The target is a bacterial ABM domain-containing protein.

Target sequence: MEERITIACYKPKSGKAEALRQLMKTHLPTLKEQKLVTERASIMMEAKDGTILEVFEWKSQAAIDQAHSNPAVLKMWEKFGEVCEYIPIGKVEEAADLFSGFTPFI

Starting nanobody, numbered sequentially rather than by an antibody scheme: QVQLVESGGALVQPGGSLRLSCAASGFPLSRGWTRWYRQAPGKEREWVAGMSDRRGSTSYEDSVKGRFTISRDDARNTVYLQMNSLKPEDTAVYYCNVFGNTFYWGQGTQVTVSS

This is the structural model for those sequences.
Amino acid sequence: MEERITIACYKPKSGKAEALRQLMKTHLPTLKEQKLVTERASIMMEAKDGTILEVFEWKSQAAIDQAHSNPAVLKMWEKFGEVCEYIPIGKVEEAADLFSGFTPFI
Amino acid sequence: QVQLVESGGALVQPGGSLRLSCAASGFPLSRGWTRWYRQAPGKEREWVAGMSDRRGSTSYEDSVKGRFTISRDDARNTVYLQMNSLKPEDTAVYYCNVFGNTFYWGQGTQVTVSS
């Protein structure tokens, strides 16, 4: 199986939560346009501290590598860097619960 | 704090070679995605070459393929850009970049290719 599922966690910088929410709307569409992800629907959710979690499926490890050299993707990710930091899922408070619950993100 | 310090920029003649270095402190380069960017006068900064995290996979922008080589010395926490067959259009400020938990940038080193 070549596909790779990623759980990405985006912790907004102070005062940047709404900017992050708007950027999240562009993430999967940009990756799809660049043919880097599968057709599997992503799941996005919000932690109580405003961290956005995104579960999505890359076509392969090679697609992940290609994203890091793709100009459109890099330009998008630089915008994310202005509004959030990437944190491990283990740093999300809800991840310590037996059954992690989150608010759906549309 | 994470610091990236580029060095090795110089004036060279067309057809010449140059090696740039980027020494990193505060972040292990093997844990992030390391890149070289360049910015020519009046142009937007553009990606040139990249290297993945622990796997060390490399990639290059089309105009530099076969001429430029990115490499990394994990023990010295330093990434290099070997530039061969330099052309006037390679003239730019070259920036080291690391994608870790955010983007880290160096201050740049000037490369000028002129006769």

All structures and outcomes here are computed rather than measured, with effects on binding inferred from how the predicted complexes score at their interfaces.

## Variant 1: positions 28 and 99

Mutating the nanobody's proline 28 to threonine and phenylalanine 99 to methionine leaves the ranking about level with the starting design, which remains the reference. Position 28, in CDR1, has no lasting contact with the target in either form. In CDR3, Phe99 rests against target His68, Trp77 and Tyr86. Met99 keeps Trp77 and Tyr86 but lets go of His68, while binder Arg35 picks up target Leu74. A flexible, nonpolar chain appears able to stand in for the ring.

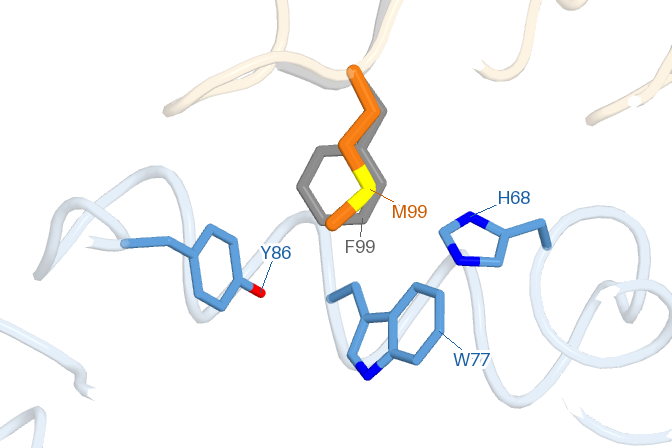
Phenylalanine 99 to methionine beside target His68, Trp77 and Tyr86, with the old side chain gray, the new one orange and target residues blue. The close-ups each come from a single predicted structure, whose polar contacts are dashed; the text counts only contacts that most of the models share.

## Variant 2: positions 35 and 57

With arginine 35 to tryptophan and serine 57 to leucine, the design ranks better and becomes the reference. Arg35, in CDR1, hydrogen bonds to both the backbone and side chain of target His68. Trp35 keeps the backbone bond and packs against His68 and Leu74, as suits a broad ring carrying a hydrogen-bond donor. In CDR2, Leu57 leans on target Asp65, which serine only grazes. The added packing plausibly outweighs binder Phe99's loss of contact with His68 and Trp77, though either mutation could be responsible.

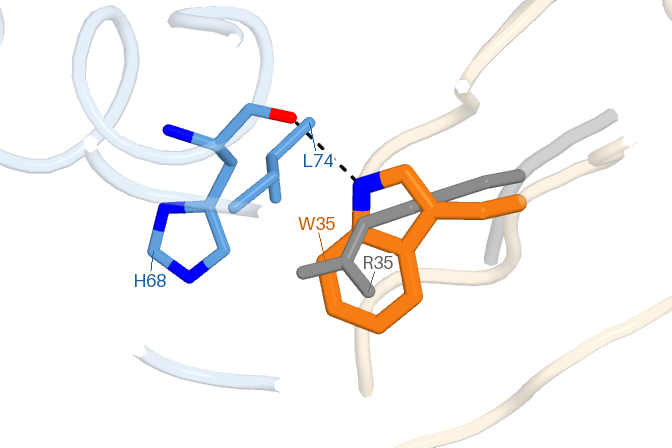
Arginine 35 to tryptophan, with target His68 and Leu74.

## Variant 3: positions 35 and 54

Tryptophan 35 to arginine, together with arginine 54 to proline, ranks worse than the reference. Arg35 recovers its bond to the side chain of target His68 and still touches Leu74, but it lacks the ring's packing on His68. Binder Leu57 comes off target Asp65, while binder Arg55 and Phe99 regain target Gln61 and His68, respectively. The result fits a preference for tryptophan at 35. Position 54 has no persistent contact either way, but proline could also distort CDR2.

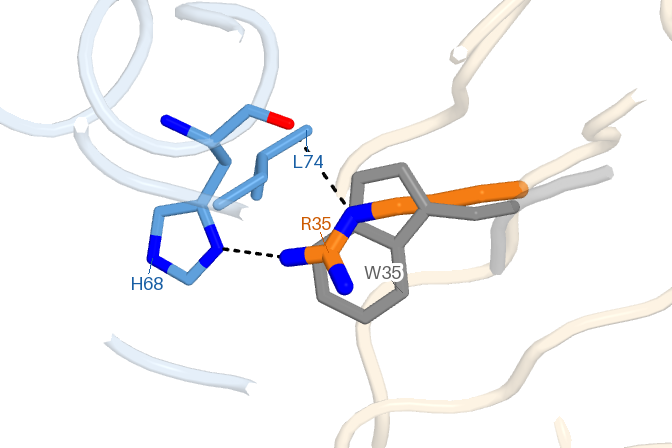
Tryptophan 35 to arginine, with target His68 and Leu74.

## Variant 4: positions 33 and 35

Changing tryptophan 33 to glutamine and tryptophan 35 to glutamine makes the design rank far worse. In the reference, these CDR1 rings cover a helical patch of the target, Trp33 lying on Asp65 and His68, and Trp35 on His68 and Leu74. The variant has no reliably predicted binding position. Glutamine can donate hydrogen bonds, but it probably offers too little flat, nonpolar surface to replace the rings.

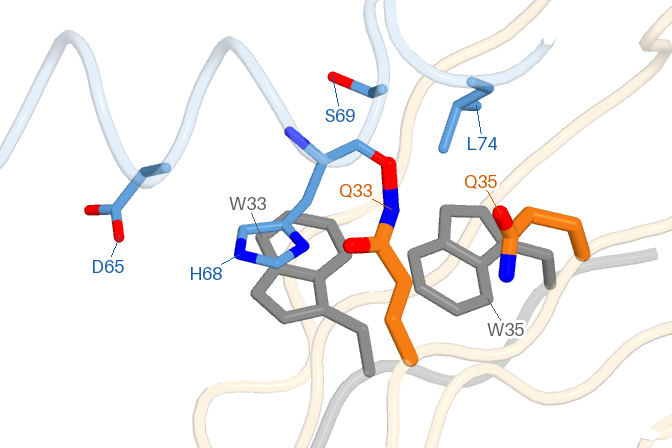
Tryptophan 33 to glutamine and tryptophan 35 to glutamine, with target Asp65, His68, Ser69 and Leu74.

## Variant 5: positions 99 and 103

Phenylalanine 99 to methionine and phenylalanine 103 to methionine together rank better, and both carry forward into the new reference. Before the change, Phe99 packs on target Tyr86 and Phe103 on target Trp77. Afterward, Met99 spans both aromatic residues and Met103 settles against target Gly81, where the absence of a side chain allows a close approach. Binder Thr102 also gains a hydrogen bond to target Lys13. Flexible side chains may let CDR3 seat more snugly, although the two contributions cannot be separated.

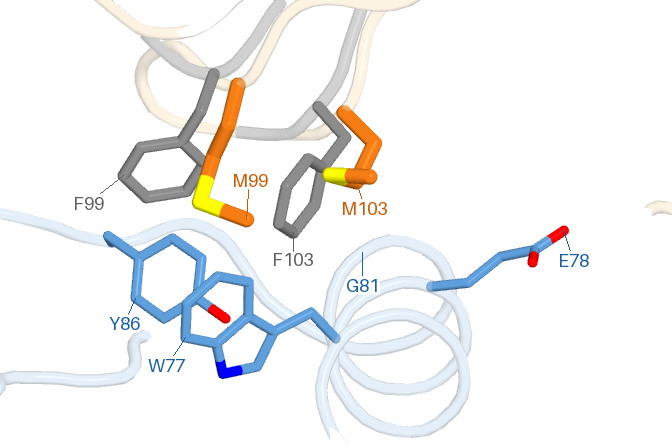
Phenylalanine 99 to methionine and phenylalanine 103 to methionine, with target Trp77, Glu78, Gly81 and Tyr86.

## Variant 6: positions 55 and 103

The pairing of arginine 55 to lysine with methionine 103 to phenylalanine ranks worse. In CDR2, Arg55 forms a salt bridge with target Asp65 that Lys55 does not sustain, although neighboring Arg54 steps in. Phe103 finds no stable contact in place of methionine's with target Gly81, and binder Thr102 loses its bond to target Lys13. That bond arrives with the methionines and leaves with Met103, suggesting that position 103 influences how the loop sits.

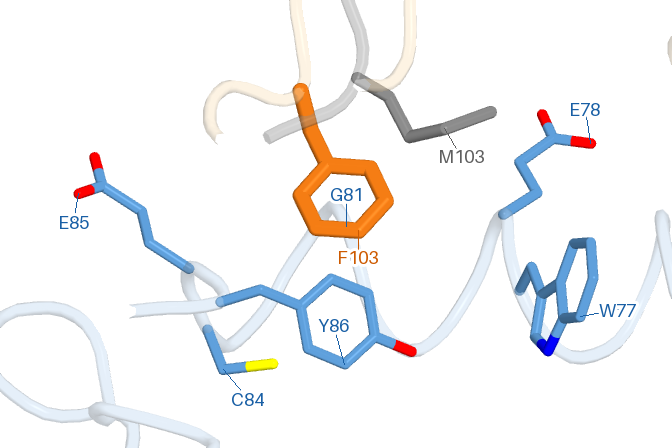
Methionine 103 to phenylalanine, with target Trp77, Glu78, Gly81 and Tyr86.

## Variant 7: positions 59 and 102

A variant carrying serine 59 to histidine and threonine 102 to asparagine ranks far worse. In CDR2, His59 presses on target Ser69, which Ser59 merely brushes. In CDR3, Asn102 preserves threonine's hydrogen bond to target Lys13 but drops the one to the Gly81 backbone. Crowding at 59 or looser anchoring at 102 could contribute, but these modest changes do not fully explain so large a fall.

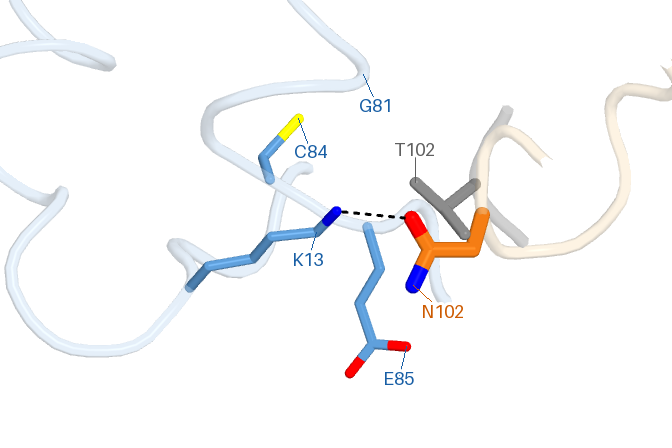
Threonine 102 to asparagine, with target Lys13, Gly81, Cys84 and Glu85.

## Variant 8: positions 55 and 57

When arginine 55 to lysine accompanies leucine 57 to glutamate, the design ranks worse. Lys55 again misses the salt bridge to target Asp65, perhaps because it lacks arginine's reach and forked, charged tip. Glu57 gives up leucine's light touch on Asp65 and brings a like charge near it. Binder Trp33 also loses that aspartate, and a new bond from binder Thr102 to the target's Cys84 backbone does not appear to compensate.

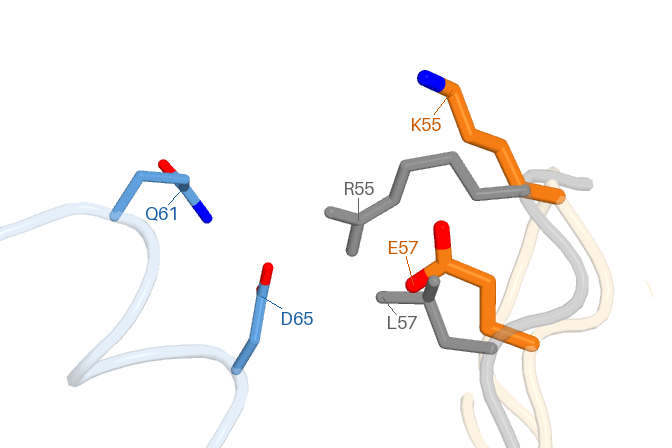
Arginine 55 to lysine and leucine 57 to glutamate, with target Gln61 and Asp65.

## Variant 9: positions 33 and 35

Tryptophan 33 to isoleucine plus tryptophan 35 to serine ranks far worse. The rings' contacts with target Asp65, His68 and Leu74 give way to a complex that cannot be modelled with confidence. Isoleucine is nonpolar but compact and branched, and serine is much smaller still, so together they probably leave much of the patch uncovered.

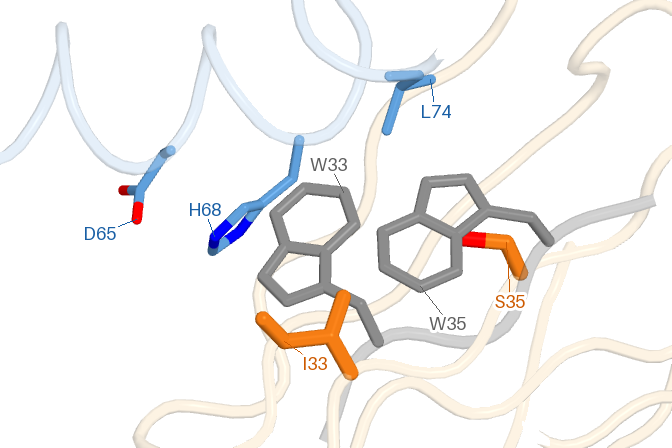
Tryptophan 33 to isoleucine and tryptophan 35 to serine, with target Asp65, His68 and Leu74.

## Variant 10: positions 33 and 59

The design ranks far worse with tryptophan 33 to proline and serine 59 to valine. The prediction settles on no dependable arrangement, even with Trp35 retained. Proline removes the surface that Trp33 lays over target Asp65 and His68, and may disturb the binder's backbone as well. Valine adds branched bulk beside target Ser69, so it may share the blame.

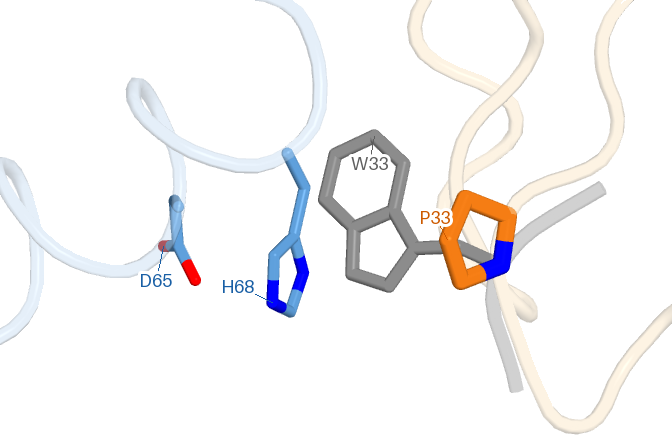
Tryptophan 33 to proline, with target Asp65 and His68.

## Variant 11: positions 33 and 35

Combining tryptophan 33 to asparagine with tryptophan 35 to methionine also ranks far worse, and the nanobody's placement becomes uncertain. Asparagine is probably too short to span target Asp65 and His68. Methionine could offer nonpolar contact to target Leu74, but it has no equivalent of the ring NH for bonding to the His68 backbone.

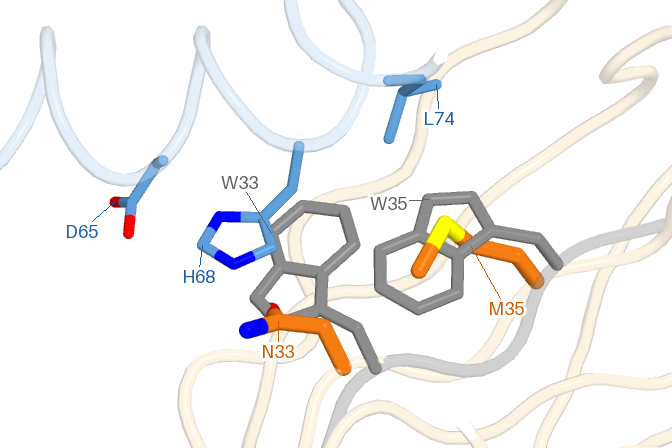
Tryptophan 33 to asparagine and tryptophan 35 to methionine, with target Asp65, His68 and Leu74.

## Variant 12: positions 33 and 55

Tryptophan 33 to tyrosine and arginine 55 to glutamine yield a design that ranks far worse, with no trustworthy docking. Both original residues engage target Asp65, one by packing and the other by charge. Tyrosine shrinks the ring system while glutamine removes the charge, so this site is probably undermined from two sides. Whether tyrosine alone would be tolerated remains open.

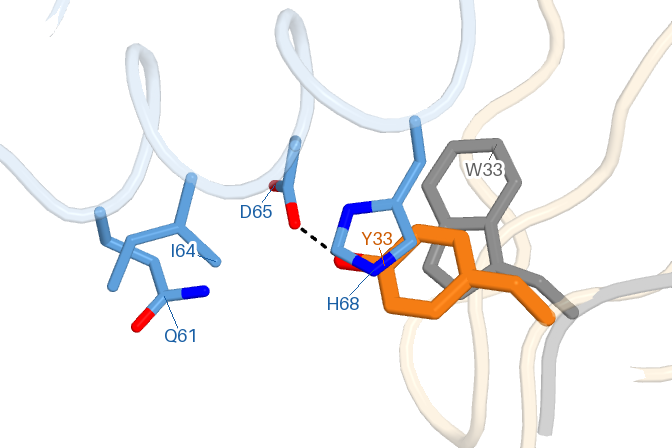
Tryptophan 33 to tyrosine, with target Gln61, Ile64, Asp65 and His68.

## Variant 13: positions 101 and 102

Mutating asparagine 101 to serine and threonine 102 to arginine gives a variant that ranks worse. Asn101 meets a target strand, bonding to Glu85 and pairing backbone to backbone with Tyr86. The shorter Ser101 keeps only the backbone pairing. Arg102 packs on Glu85 and forms a salt bridge with it, but abandons threonine's bonds to target Lys13 and Gly81. The new charge pair apparently fails to repay the lost hydrogen bonds.

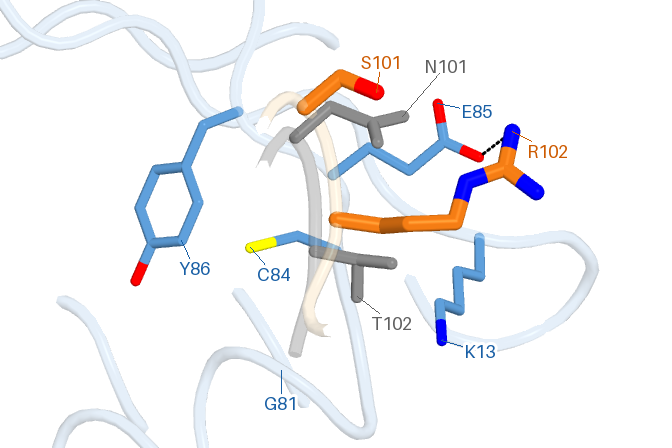
Asparagine 101 to serine and threonine 102 to arginine, with target Lys13, Gly81, Glu85 and Tyr86.

## Variant 14: positions 55 and 101

With arginine 55 to lysine and asparagine 101 to tyrosine, the variant ranks far worse and has no well-defined binding mode. The reference's links to target Asp65, Glu85 and Tyr86 are all at stake. Because earlier Lys55 variants still dock, suspicion falls mainly on Tyr101, whose ring may be too bulky for the close backbone pairing with Tyr86.

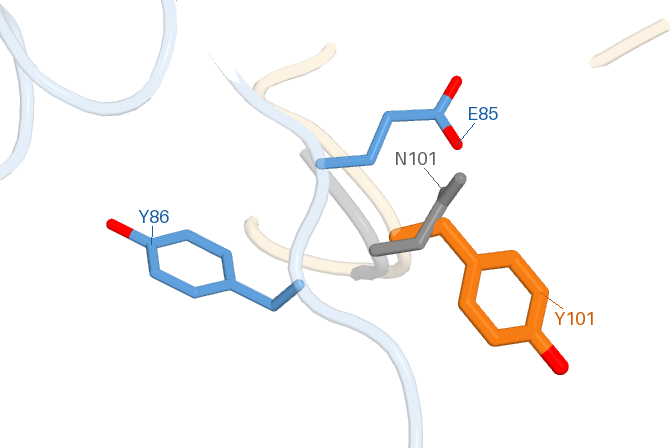
Asparagine 101 to tyrosine, with target Glu85 and Tyr86.

## Variant 15: positions 55 and 101

Arginine 55 to leucine, joined by asparagine 101 to threonine, ranks far worse. No convincing complex is predicted. Leucine cannot form arginine's salt bridge to target Asp65, and threonine may fall short of asparagine's reach to target Glu85. Since the design with the similarly short Ser101 still docks, threonine's branching or the combined loss at both sites may matter.

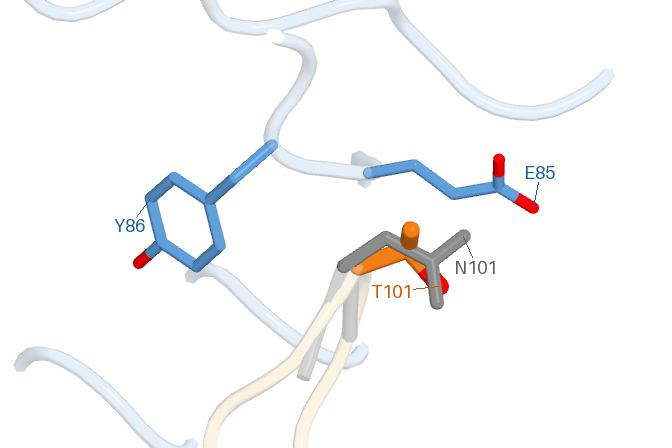
Asparagine 101 to threonine, with target Glu85 and Tyr86.

## Variant 16: positions 99 and 101

The combination of methionine 99 to leucine and asparagine 101 to tyrosine ranks far worse, again leaving the docking unresolved. Leucine is nonpolar but may not reproduce methionine's fit across target Trp77 and Tyr86. The likelier cause is Tyr101, which replaces the residue bonded to target Glu85 and Tyr86 and now accompanies the same outcome with a different partner.

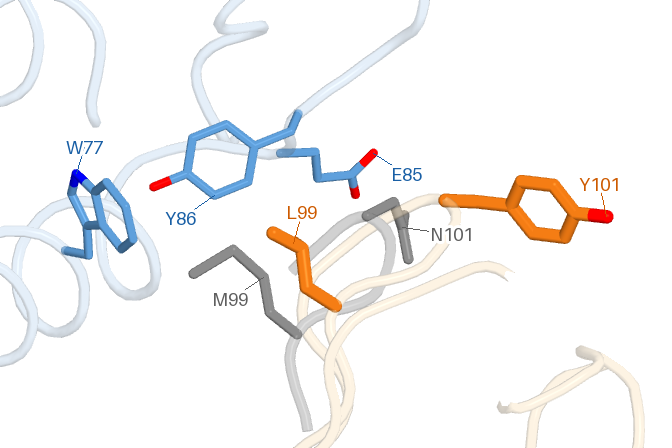
Methionine 99 to leucine and asparagine 101 to tyrosine, with target Trp77, Glu85 and Tyr86.

## Variant 17: positions 99 and 102

Methionine 99 to tryptophan with threonine 102 to lysine ranks about the same, so the reference stands. Trp99 holds target Tyr86 and exchanges Trp77 for Gly81. Lys102 trades threonine's hydrogen bonds to target Lys13 and Gly81 for packing on Glu85, and binder Met103 gains target Glu78. New packing may offset the lost bonds, which suggests that this part of CDR3 has more than one workable arrangement.

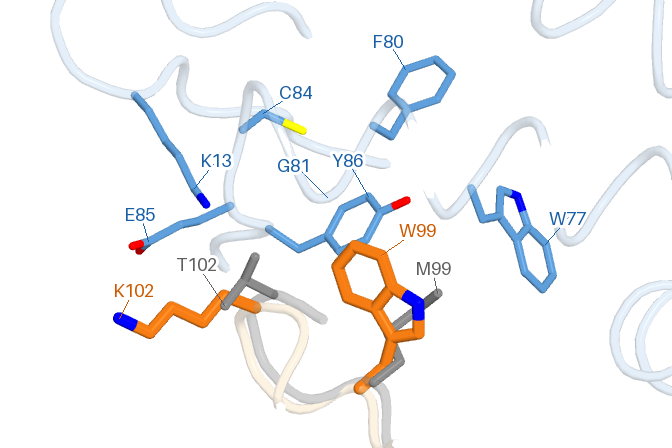
Methionine 99 to tryptophan and threonine 102 to lysine, with target Lys13, Trp77, Gly81, Glu85 and Tyr86.

## Variant 18: positions 101 and 103

Introducing asparagine 101 to tyrosine and methionine 103 to glutamate makes the design rank far worse, with no credible placement on the target. Tyrosine again replaces the residue that holds target Glu85 and Tyr86. Glutamate swaps nonpolar packing on target Gly81 for a negative charge near Glu78, which may add repulsion.

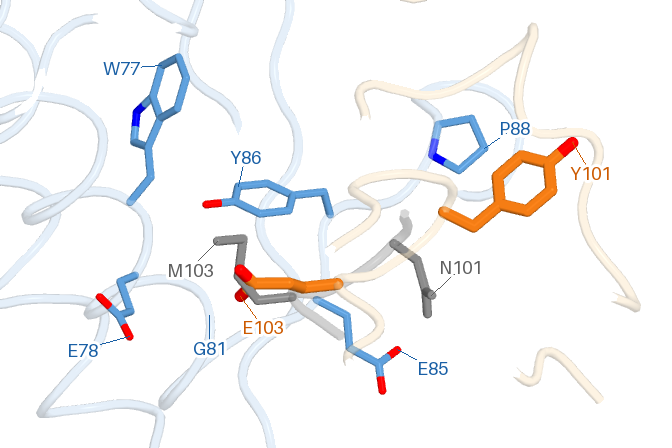
Asparagine 101 to tyrosine and methionine 103 to glutamate, with target Glu78, Gly81, Glu85 and Tyr86.

## Variant 19: positions 28 and 59

Proline 28 to threonine and serine 59 to glycine produce a variant that ranks better and takes over as the reference. The contacts do not explain the gain. Position 28 stays clear of the target, Gly59 only skims target Ser69 as serine does, and binder Met103 loses its packing on target Gly81. Thr28 also appears in the neutral first variant, which tentatively points to glycine providing room or flexibility.

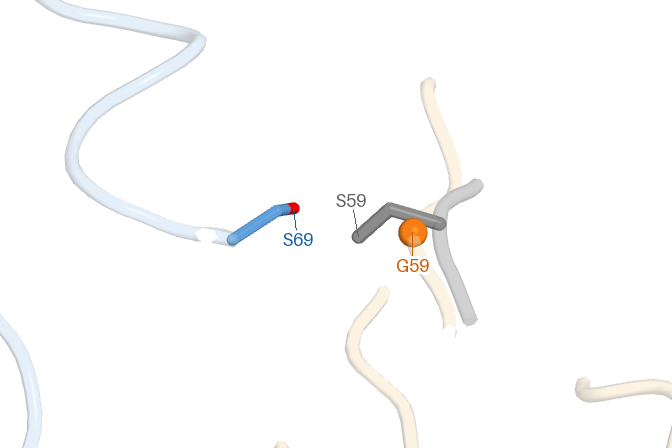
Serine 59 to glycine, with target Ser69.

## The resulting design

Variant 19 is the best design overall. It ranks far better than the start, with a moderately confident predicted interface, and carries Thr28, Trp35, Leu57, Gly59, Met99 and Met103.

Final sequence: QVQLVESGGALVQPGGSLRLSCAASGFTLSRGWTWWYRQAPGKEREWVAGMSDRRGLTGYEDSVKGRFTISRDDARNTVYLQMNSLKPEDTAVYYCNVMGNTMYWGQGTQVTVSS

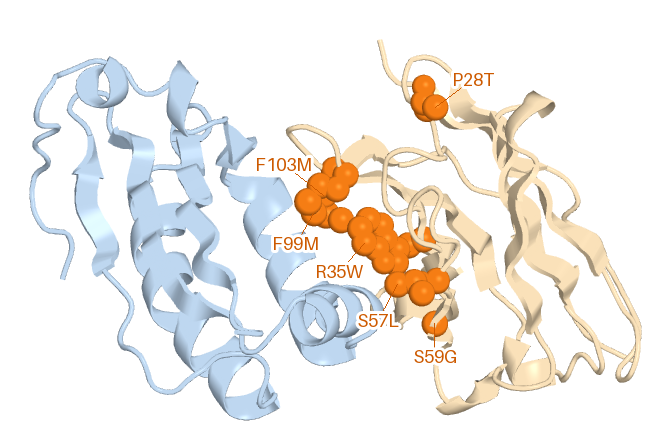
The whole final complex, with the target pale blue, the binder pale orange and side chains that differ from the start as orange spheres.

## What this target wants

On the target's helical face, the predictions favor broad aromatic cover of Asp65, His68 and Leu74 by binder Trp33 and Trp35, with Trp35 also bonding to the His68 backbone. Target Asp65 is best served by Arg55, with nonpolar Leu57 alongside. A very small residue appears to suit binder position 59.

In CDR3, they favor Asn101 against the target's Glu85 and Tyr86 strand, and Thr102 bonding to target Lys13 and Gly81. Position 99 accepts several large nonpolar side chains against Tyr86, with methionine at both 99 and 103 in the best design.

The framework contributes too, though its residues are not varied here. Binder Trp47 packs on target Ser69, Pro71 and Leu74, and binder Trp105 on target Glu78. Binder Glu44 and Arg45 form salt bridges with target Lys75 and Glu78, respectively.

Because the mutations come in pairs, each individual preference is an inference. Taken together, the predictions argue against replacing the CDR1 tryptophans or Arg55, enlarging position 59, putting a bulky ring at 101, or placing acidic side chains near target Asp65 and Glu78.